The target was a polymerase nucleotidyl transferase domain-containing protein from Bacteroidota.

Target sequence: MSKRMKNNNQIIEIIKNTAQEYLPDAEVLLFGSHARNEASTESDYDILLITKTKLSPKEKLPIRTKIRKSLLLIGIRSDILIQSKSEVDKKKKLPGHIVRKILREAILL

Starting nanobody (VHH) sequence: QLQLVESGGGLVQAGGSMRLSCAASRNVEDLVVGWHRQAPGKQRELVAKILFGFTGYADSVKGRFTISRDNTKNTVYLQMNSLKVEDTAVYYCAARPLGESDAYWGQGTQVTVSS

Nothing here was measured at the bench: all structures and outcomes are computed predictions.

## Variant 1: Asp30 to Ile

Mutating Asp30 to Ile in the binder's CDR1 gave weaker predicted binding than the parent, the starting design. Asp30 had rested against Lys85 on a target helix, whereas the variant could not be placed reliably. Replacing a negative charge with a hydrocarbon probably made a poorer neighbour for that lysine. The mutation was dropped.

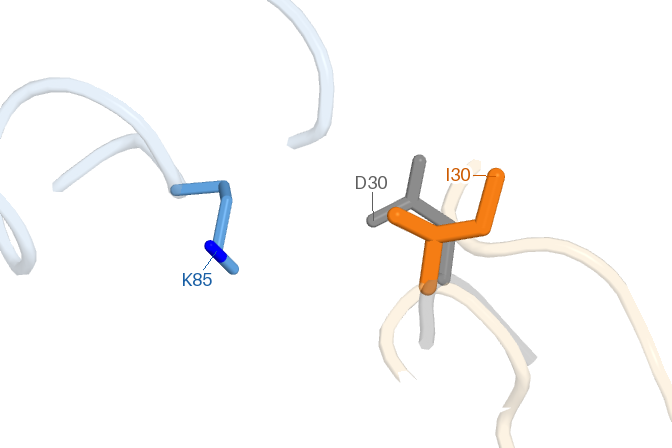
Asp30 to Ile beside target Lys85, with the old side chain in gray, the new one in orange and the target in blue. Throughout, dashed lines are the polar contacts of just the one model drawn; some don't hold up in repeat predictions, and the text doesn't count them.

## Variant 2: Leu51 to Lys and Leu98 to Ile

With Leu51 to Lys in CDR2 and Leu98 to Ile in CDR3, the binder scored below the parent. Leu51 had packed against target Glu27 and Leu108, and Leu98 against target Lys52. Although a lysine could in principle pair with Glu27, no dependable binding mode emerged. Either mutation could have been responsible, and neither was kept.

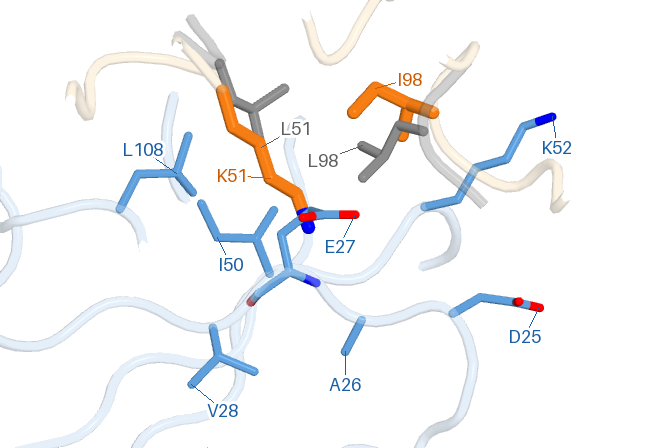
Leu51 to Lys and Leu98 to Ile, overlaid on the parent's pose near target Glu27, Lys52 and Leu108.

## Variant 3: Val32 to Ile

Val32 to Ile, in CDR1, was inferior by the score and was set aside. The valine had touched Glu27 on a target strand. Isoleucine adds only one carbon, so there may have been little spare room, though the variant's structure was too uncertain to show a clash.

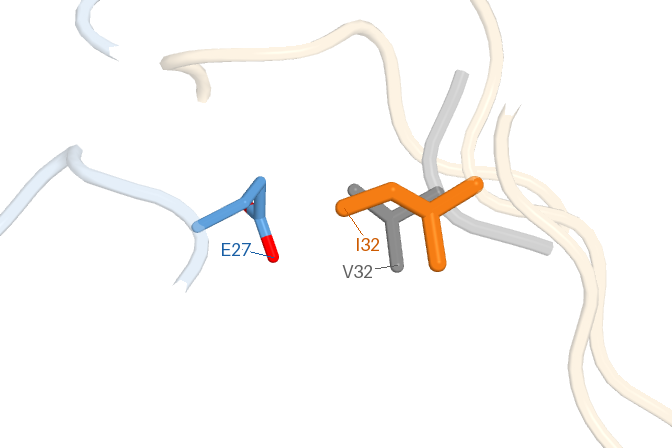
Val32 to Ile next to target Glu27.

## Variant 4: Gly56 to Ala

Predicted binding was weaker after mutating Gly56 to Ala in CDR2, so the parent stood. The glycine had only grazed target Ile107 and Leu108, and the variant had no well-defined position on the target. Such light contact does not explain the loss. The loop may need a backbone shape that glycine adopts most easily.

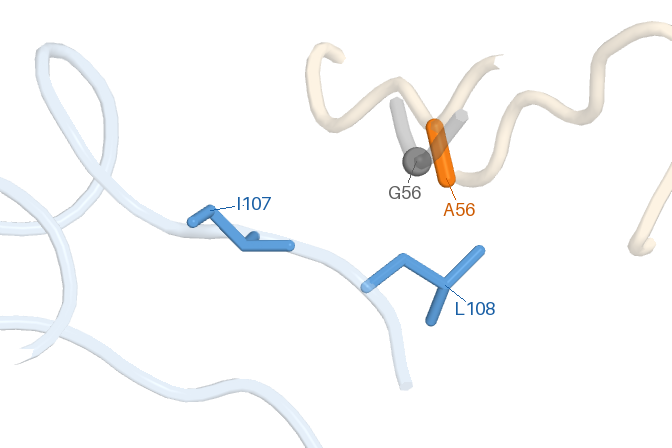
Gly56 to Ala beside target Ile107 and Leu108.

## Variant 5: Thr55 to Asn

The CDR2 mutation Thr55 to Asn scored below the parent and was discarded. Thr55 had formed a backbone-to-backbone hydrogen bond with target Leu108. Asparagine has the same backbone atoms, yet the modelled complex became unreliable. Threonine's branched side chain favors extended conformations and may have helped align that bond.

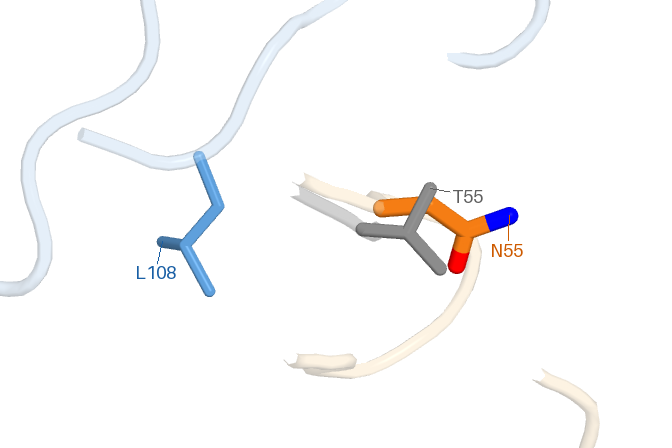
Thr55 to Asn alongside target Leu108.

## Variant 6: Leu51 to Tyr

Changing the binder's Leu51 to Tyr made predicted binding much weaker. Leucine had sat against target Glu27 and Leu108, while the tyrosine variant found no convincing fit. A large, rigid ring was probably hard to accommodate between those strand residues. Leu51 was retained.

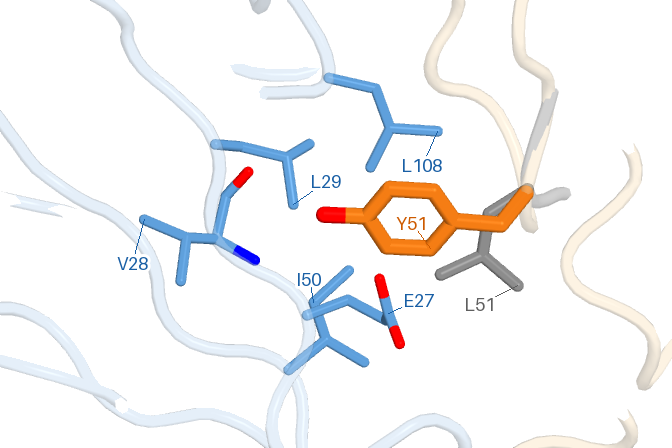
Leu51 to Tyr, overlaid on the parent's pose near target Glu27, Leu29, Ile50 and Leu108.

## Variant 7: Phe52 to Trp

Phe52 to Trp, in CDR2, scored about level with the parent. Tryptophan lay against target Ile50 and Lys85 as phenylalanine had, while the binder's Leu51 lost contact with target Leu108. The site apparently had room for a larger ring but offered it no new partner. The parent was unchanged.

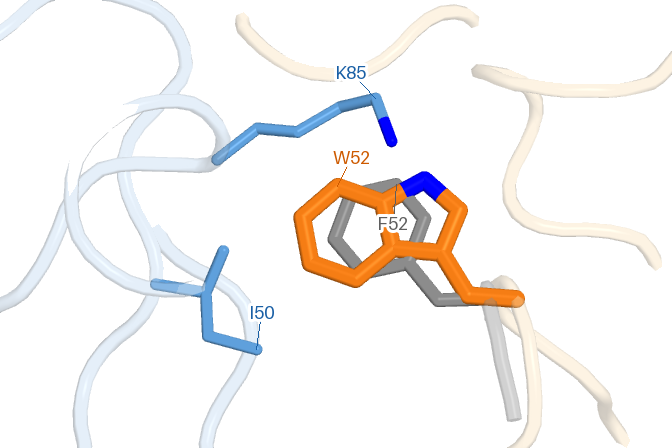
Phe52 to Trp with target Ile50 and Lys85.

## Variant 8: Phe52 to Tyr and Leu98 to Val

Combining Phe52 to Tyr with Leu98 to Val made predicted binding stronger. The ring at binder position 52 traded target Ile50 and Lys85 for Val88 and Asp89, and hydrogen bonded to Asp89, which phenylalanine's side chain cannot do. Where Leu98 had touched target Lys52, the shorter valine nestled against Glu27, Ile50 and Lys85.

Nearby in CDR3, the Gly99 backbone gained a hydrogen bond to target Glu27, and Glu100 a salt bridge with target Lys52. The binder also lost Glu29's salt bridge to target Lys85, along with the packing of Lys49 on target Leu109 and of Leu51 on target Leu108. The gains presumably outweighed these losses, but neither mutation can be credited alone. This variant became the parent.

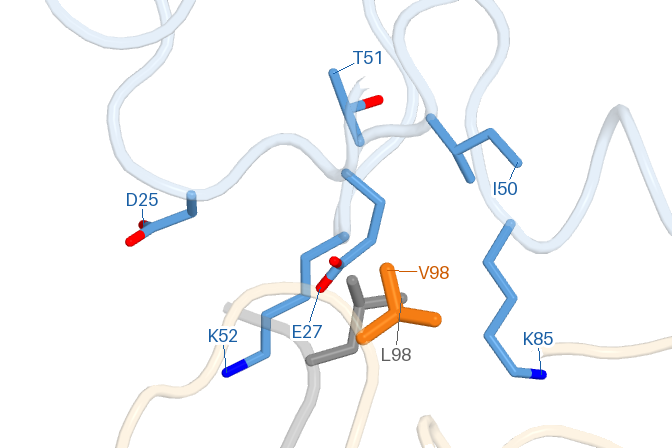
Leu98 to Val among target Glu27, Ile50, Lys52 and Lys85.

## Variant 9: Val98 to Asn

Val98 to Asn in CDR3 scored far below the new parent and was not kept. Valine had offered a nonpolar surface to target Glu27, Ile50 and Lys85, and with asparagine the binder's placement was uncertain. The two side chains are similar in size, suggesting that the cost came from putting a polar amide against Ile50 and the carbon portions of its charged neighbours.

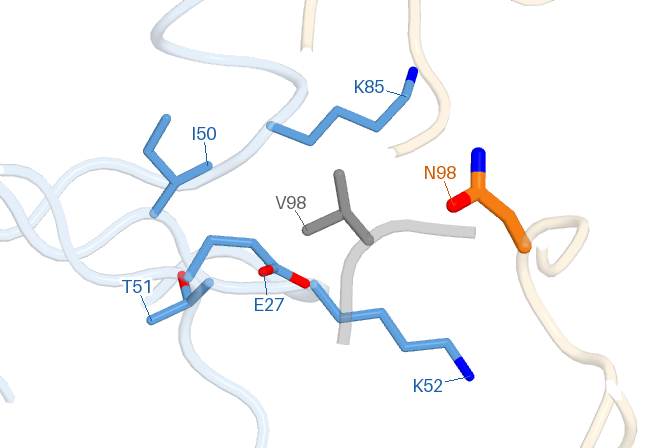
Val98 to Asn, overlaid on the parent's pose near target Glu27, Ile50 and Lys85.

## Variant 10: Gly99 to Met

Mutating Gly99 to Met, also in CDR3, left predicted binding much weaker. The glycine backbone had hydrogen bonded to target Glu27, but no trustworthy contacts could be assigned to methionine. A long side chain may have crowded the site or reshaped the loop that presented this bond. Glycine stayed.

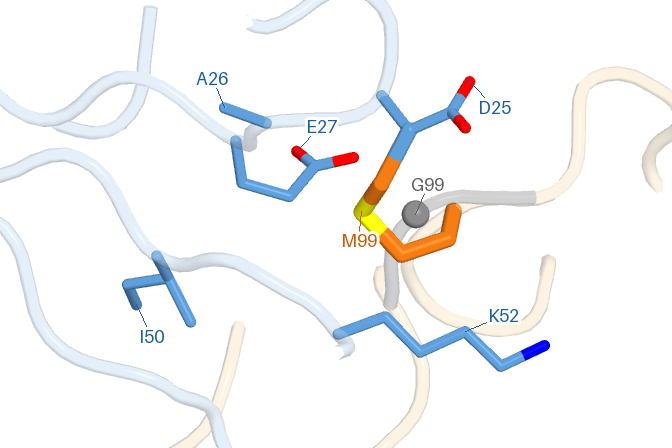
Gly99 to Met near target Asp25, Glu27 and Lys52.

## Variant 11: Lys49 to Trp and Thr55 to Ser

The CDR2 pair Lys49 to Trp and Thr55 to Ser was far inferior by the score. Lys49 had packed against target Leu108 and hydrogen bonded to the backbone of target Leu109, while Thr55 had bonded backbone to backbone with Leu108. Tryptophan removed a positive charge close to target Lys16, yet the variant did not settle into a clear pose. The lysine's contacts may have been worth more than that relief, although serine could share the blame. Both mutations were dropped.

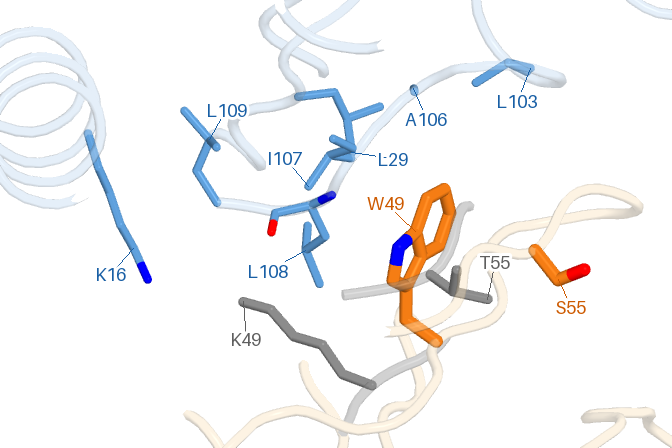
Lys49 to Trp and Thr55 to Ser with target Lys16, Leu108 and Leu109.

## Variant 12: Gly56 to Phe

With Gly56 to Phe, the binder scored below the parent, which remained in place. Glycine had only brushed target Leu108, whereas the ring packed against both Leu108 and Leu109. The added contact does not account for the decline. As with alanine, the cost may have lain in the loop's backbone.

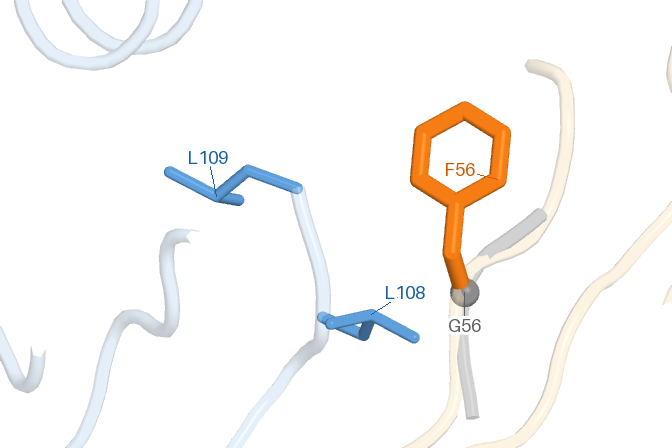
Gly56 to Phe beside target Leu108 and Leu109.

## Variant 13: Asp30 to Leu and Leu51 to His

Asp30 to Leu together with Leu51 to His gave much weaker predicted binding, and neither was carried forward. In this parent, Asp30 formed a salt bridge with target Lys85, and Leu51 leaned on target Glu27. The variant's arrangement was unresolved. Losing the charge pair and introducing a polar ring were both plausible costs, but they could not be separated.

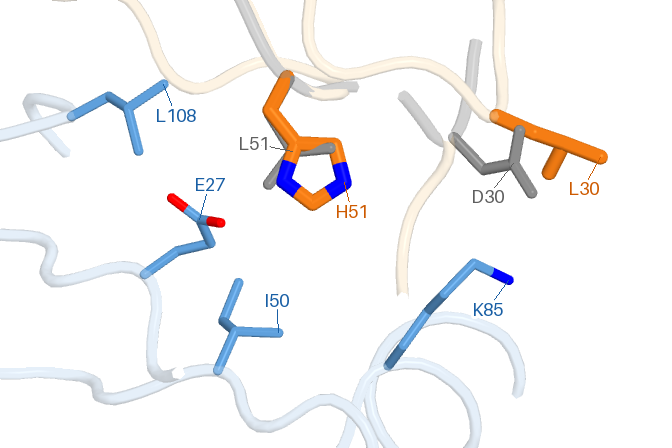
Asp30 to Leu and Leu51 to His, overlaid on the parent's pose near target Glu27, Lys85 and Leu108.

## Variant 14: Gly56 to Ile

Gly56 to Ile in CDR2 scored far below the parent and was rejected. Glycine's faint contact with target Leu108 gave way to a complex too uncertain to interpret. Small, aromatic and branched replacements had now all fared worse, which points to a backbone preference for glycine. Isoleucine, branching next to the backbone, would be especially restrictive.

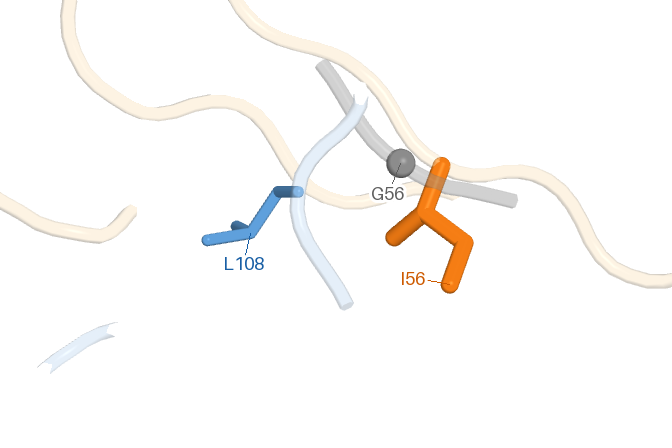
Gly56 to Ile next to target Leu108.

## Variant 15: Asp30 to Glu and Leu51 to Ser

A binder carrying Asp30 to Glu and Leu51 to Ser was greatly inferior by the score. Glutamate kept the charge that had paired with target Lys85 but lengthened the side chain, while serine removed most of the surface that had met target Glu27. No reliable pose resulted. Lost packing is a reasonable explanation, though the longer acid may also have hurt. The parent was retained.

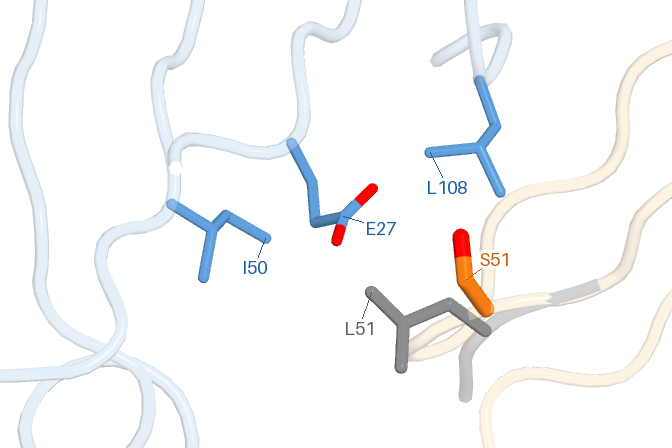
Leu51 to Ser, overlaid on the parent's pose near target Glu27, Ile50 and Leu108.

## Variant 16: Lys49 to Phe and Glu100 to Asp

Lys49 to Phe in CDR2 and Glu100 to Asp in CDR3 made predicted binding far weaker, and both were discarded. The new contacts could not be read with confidence. Phenylalanine cannot supply lysine's hydrogen bond to the backbone of target Leu109, and aspartate may have been too short to keep the salt bridge with target Lys52. Either could explain the drop.

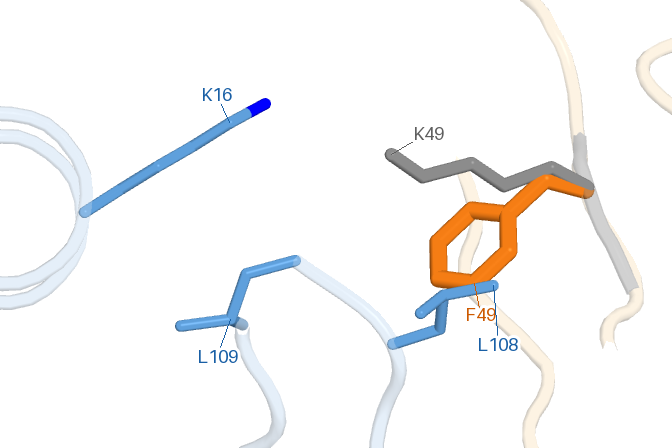
Lys49 to Phe, overlaid on the parent's pose near target Lys16, Leu108 and Leu109.

## Variant 17: Pro97 to Glu

Pro97 to Glu in CDR3 was superior by the score. Proline had scarcely reached target Glu27, whereas glutamate formed a salt bridge with target Lys85. The binder's Tyr52 also gained a hydrogen bond to that lysine's backbone, and Val98 came against target Thr51. Both the added charge and release from proline's rigid ring may have helped. This variant became the parent.

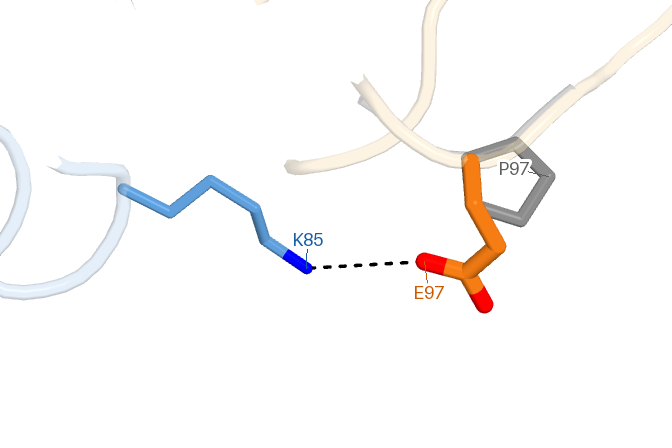
Pro97 to Glu with target Lys85.

## Variant 18: Phe54 to Ala

Mutating Phe54 to Ala in CDR2 made predicted binding much stronger. The ring had contacted a hydrophobic patch of target Leu29, Leu48, Ile50, Ile102, Leu103 and Ala106, of which alanine reached only Leu29 and Ala106. Elsewhere, the binder's Leu51 regained target Leu108, and Tyr52 picked up target Ile50 and Lys92. The contacts gained in variant 17 disappeared, including Glu97's salt bridge.

Although chemically suited to the patch, phenylalanine may have been too bulky to let neighbouring residues seat well. The alanine variant was taken as the parent.

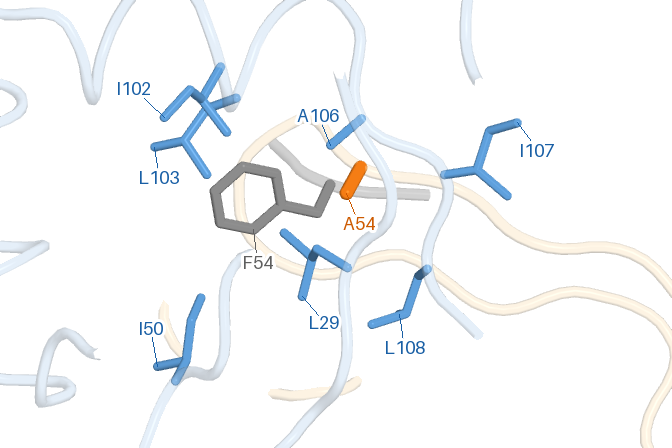
Phe54 to Ala facing target Leu29, Ile50, Ile102, Leu103 and Ala106.

## Variant 19: Glu29 to Trp

Glu29 to Trp in CDR1 scored below the parent and was dropped. By this stage Glu29 formed a salt bridge with target Lys92. Tryptophan lay against the same lysine, but that packing apparently did not make up for the lost charge pair.

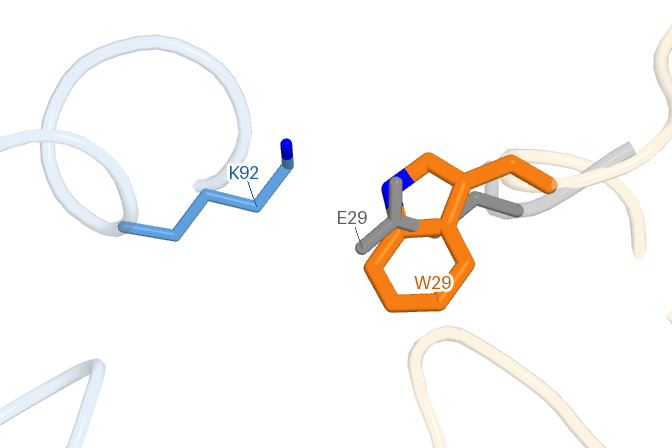
Glu29 to Trp beside target Lys92.

## The resulting design

Variant 18 was the best overall, carrying Phe52 to Tyr, Phe54 to Ala, Pro97 to Glu and Leu98 to Val. It scored far above the starting design, and its interface was predicted with confidence.

Final sequence: QLQLVESGGGLVQAGGSMRLSCAASRNVEDLVVGWHRQAPGKQRELVAKILYGATGYADSVKGRFTISRDNTKNTVYLQMNSLKVEDTAVYYCAAREVGESDAYWGQGTQVTVSS

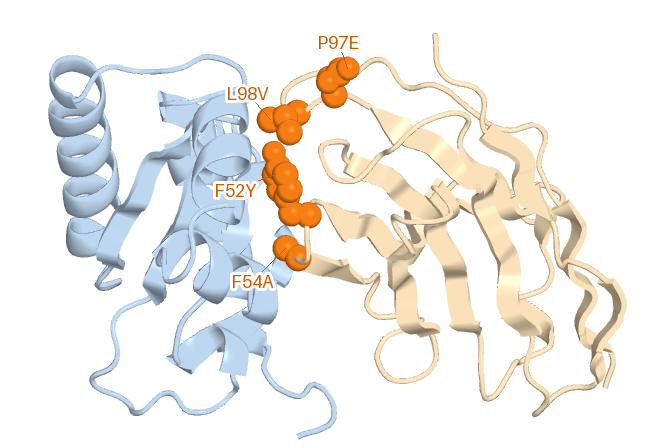
The whole final complex, with the target in pale blue, the binder in pale orange and the side chains that differ from the start as orange spheres.

## What this target wants from a binder

In CDR2, the predictions favor a small side chain, Ala54, against target Leu29 and Ala106, and a medium aliphatic one, Leu51, against target Glu27 and Leu108. Binder Lys49 and Thr55 hydrogen bond to the target's backbone at Leu109 and Leu108, and Gly56 is best left without a side chain. Tyr52 offers a ring to the target helix and a hydrogen bond to its Asp89, although it was tested only together with Val98.

In CDR3, they favor compact, nonpolar Val98 by target Ile50, and Gly99 for a backbone bond to target Glu27, which also meets binder Arg96 and Val32. Acidic residues at binder positions 29, 30 and 100 complement target Lys92, Lys85 and Lys52, respectively. Glu97 was preferred to proline, though its salt bridge did not persist.

The predictions argue against extra bulk at binder positions 32, 51 and 54, replacing Gly56 or Gly99, asparagine at 55 or 98, and trading the CDR1 acids for hydrophobic residues. More contact was no guarantee of stronger predicted binding: phenylalanine touched more of the target at both 54 and 56, yet the smaller residue scored above it each time.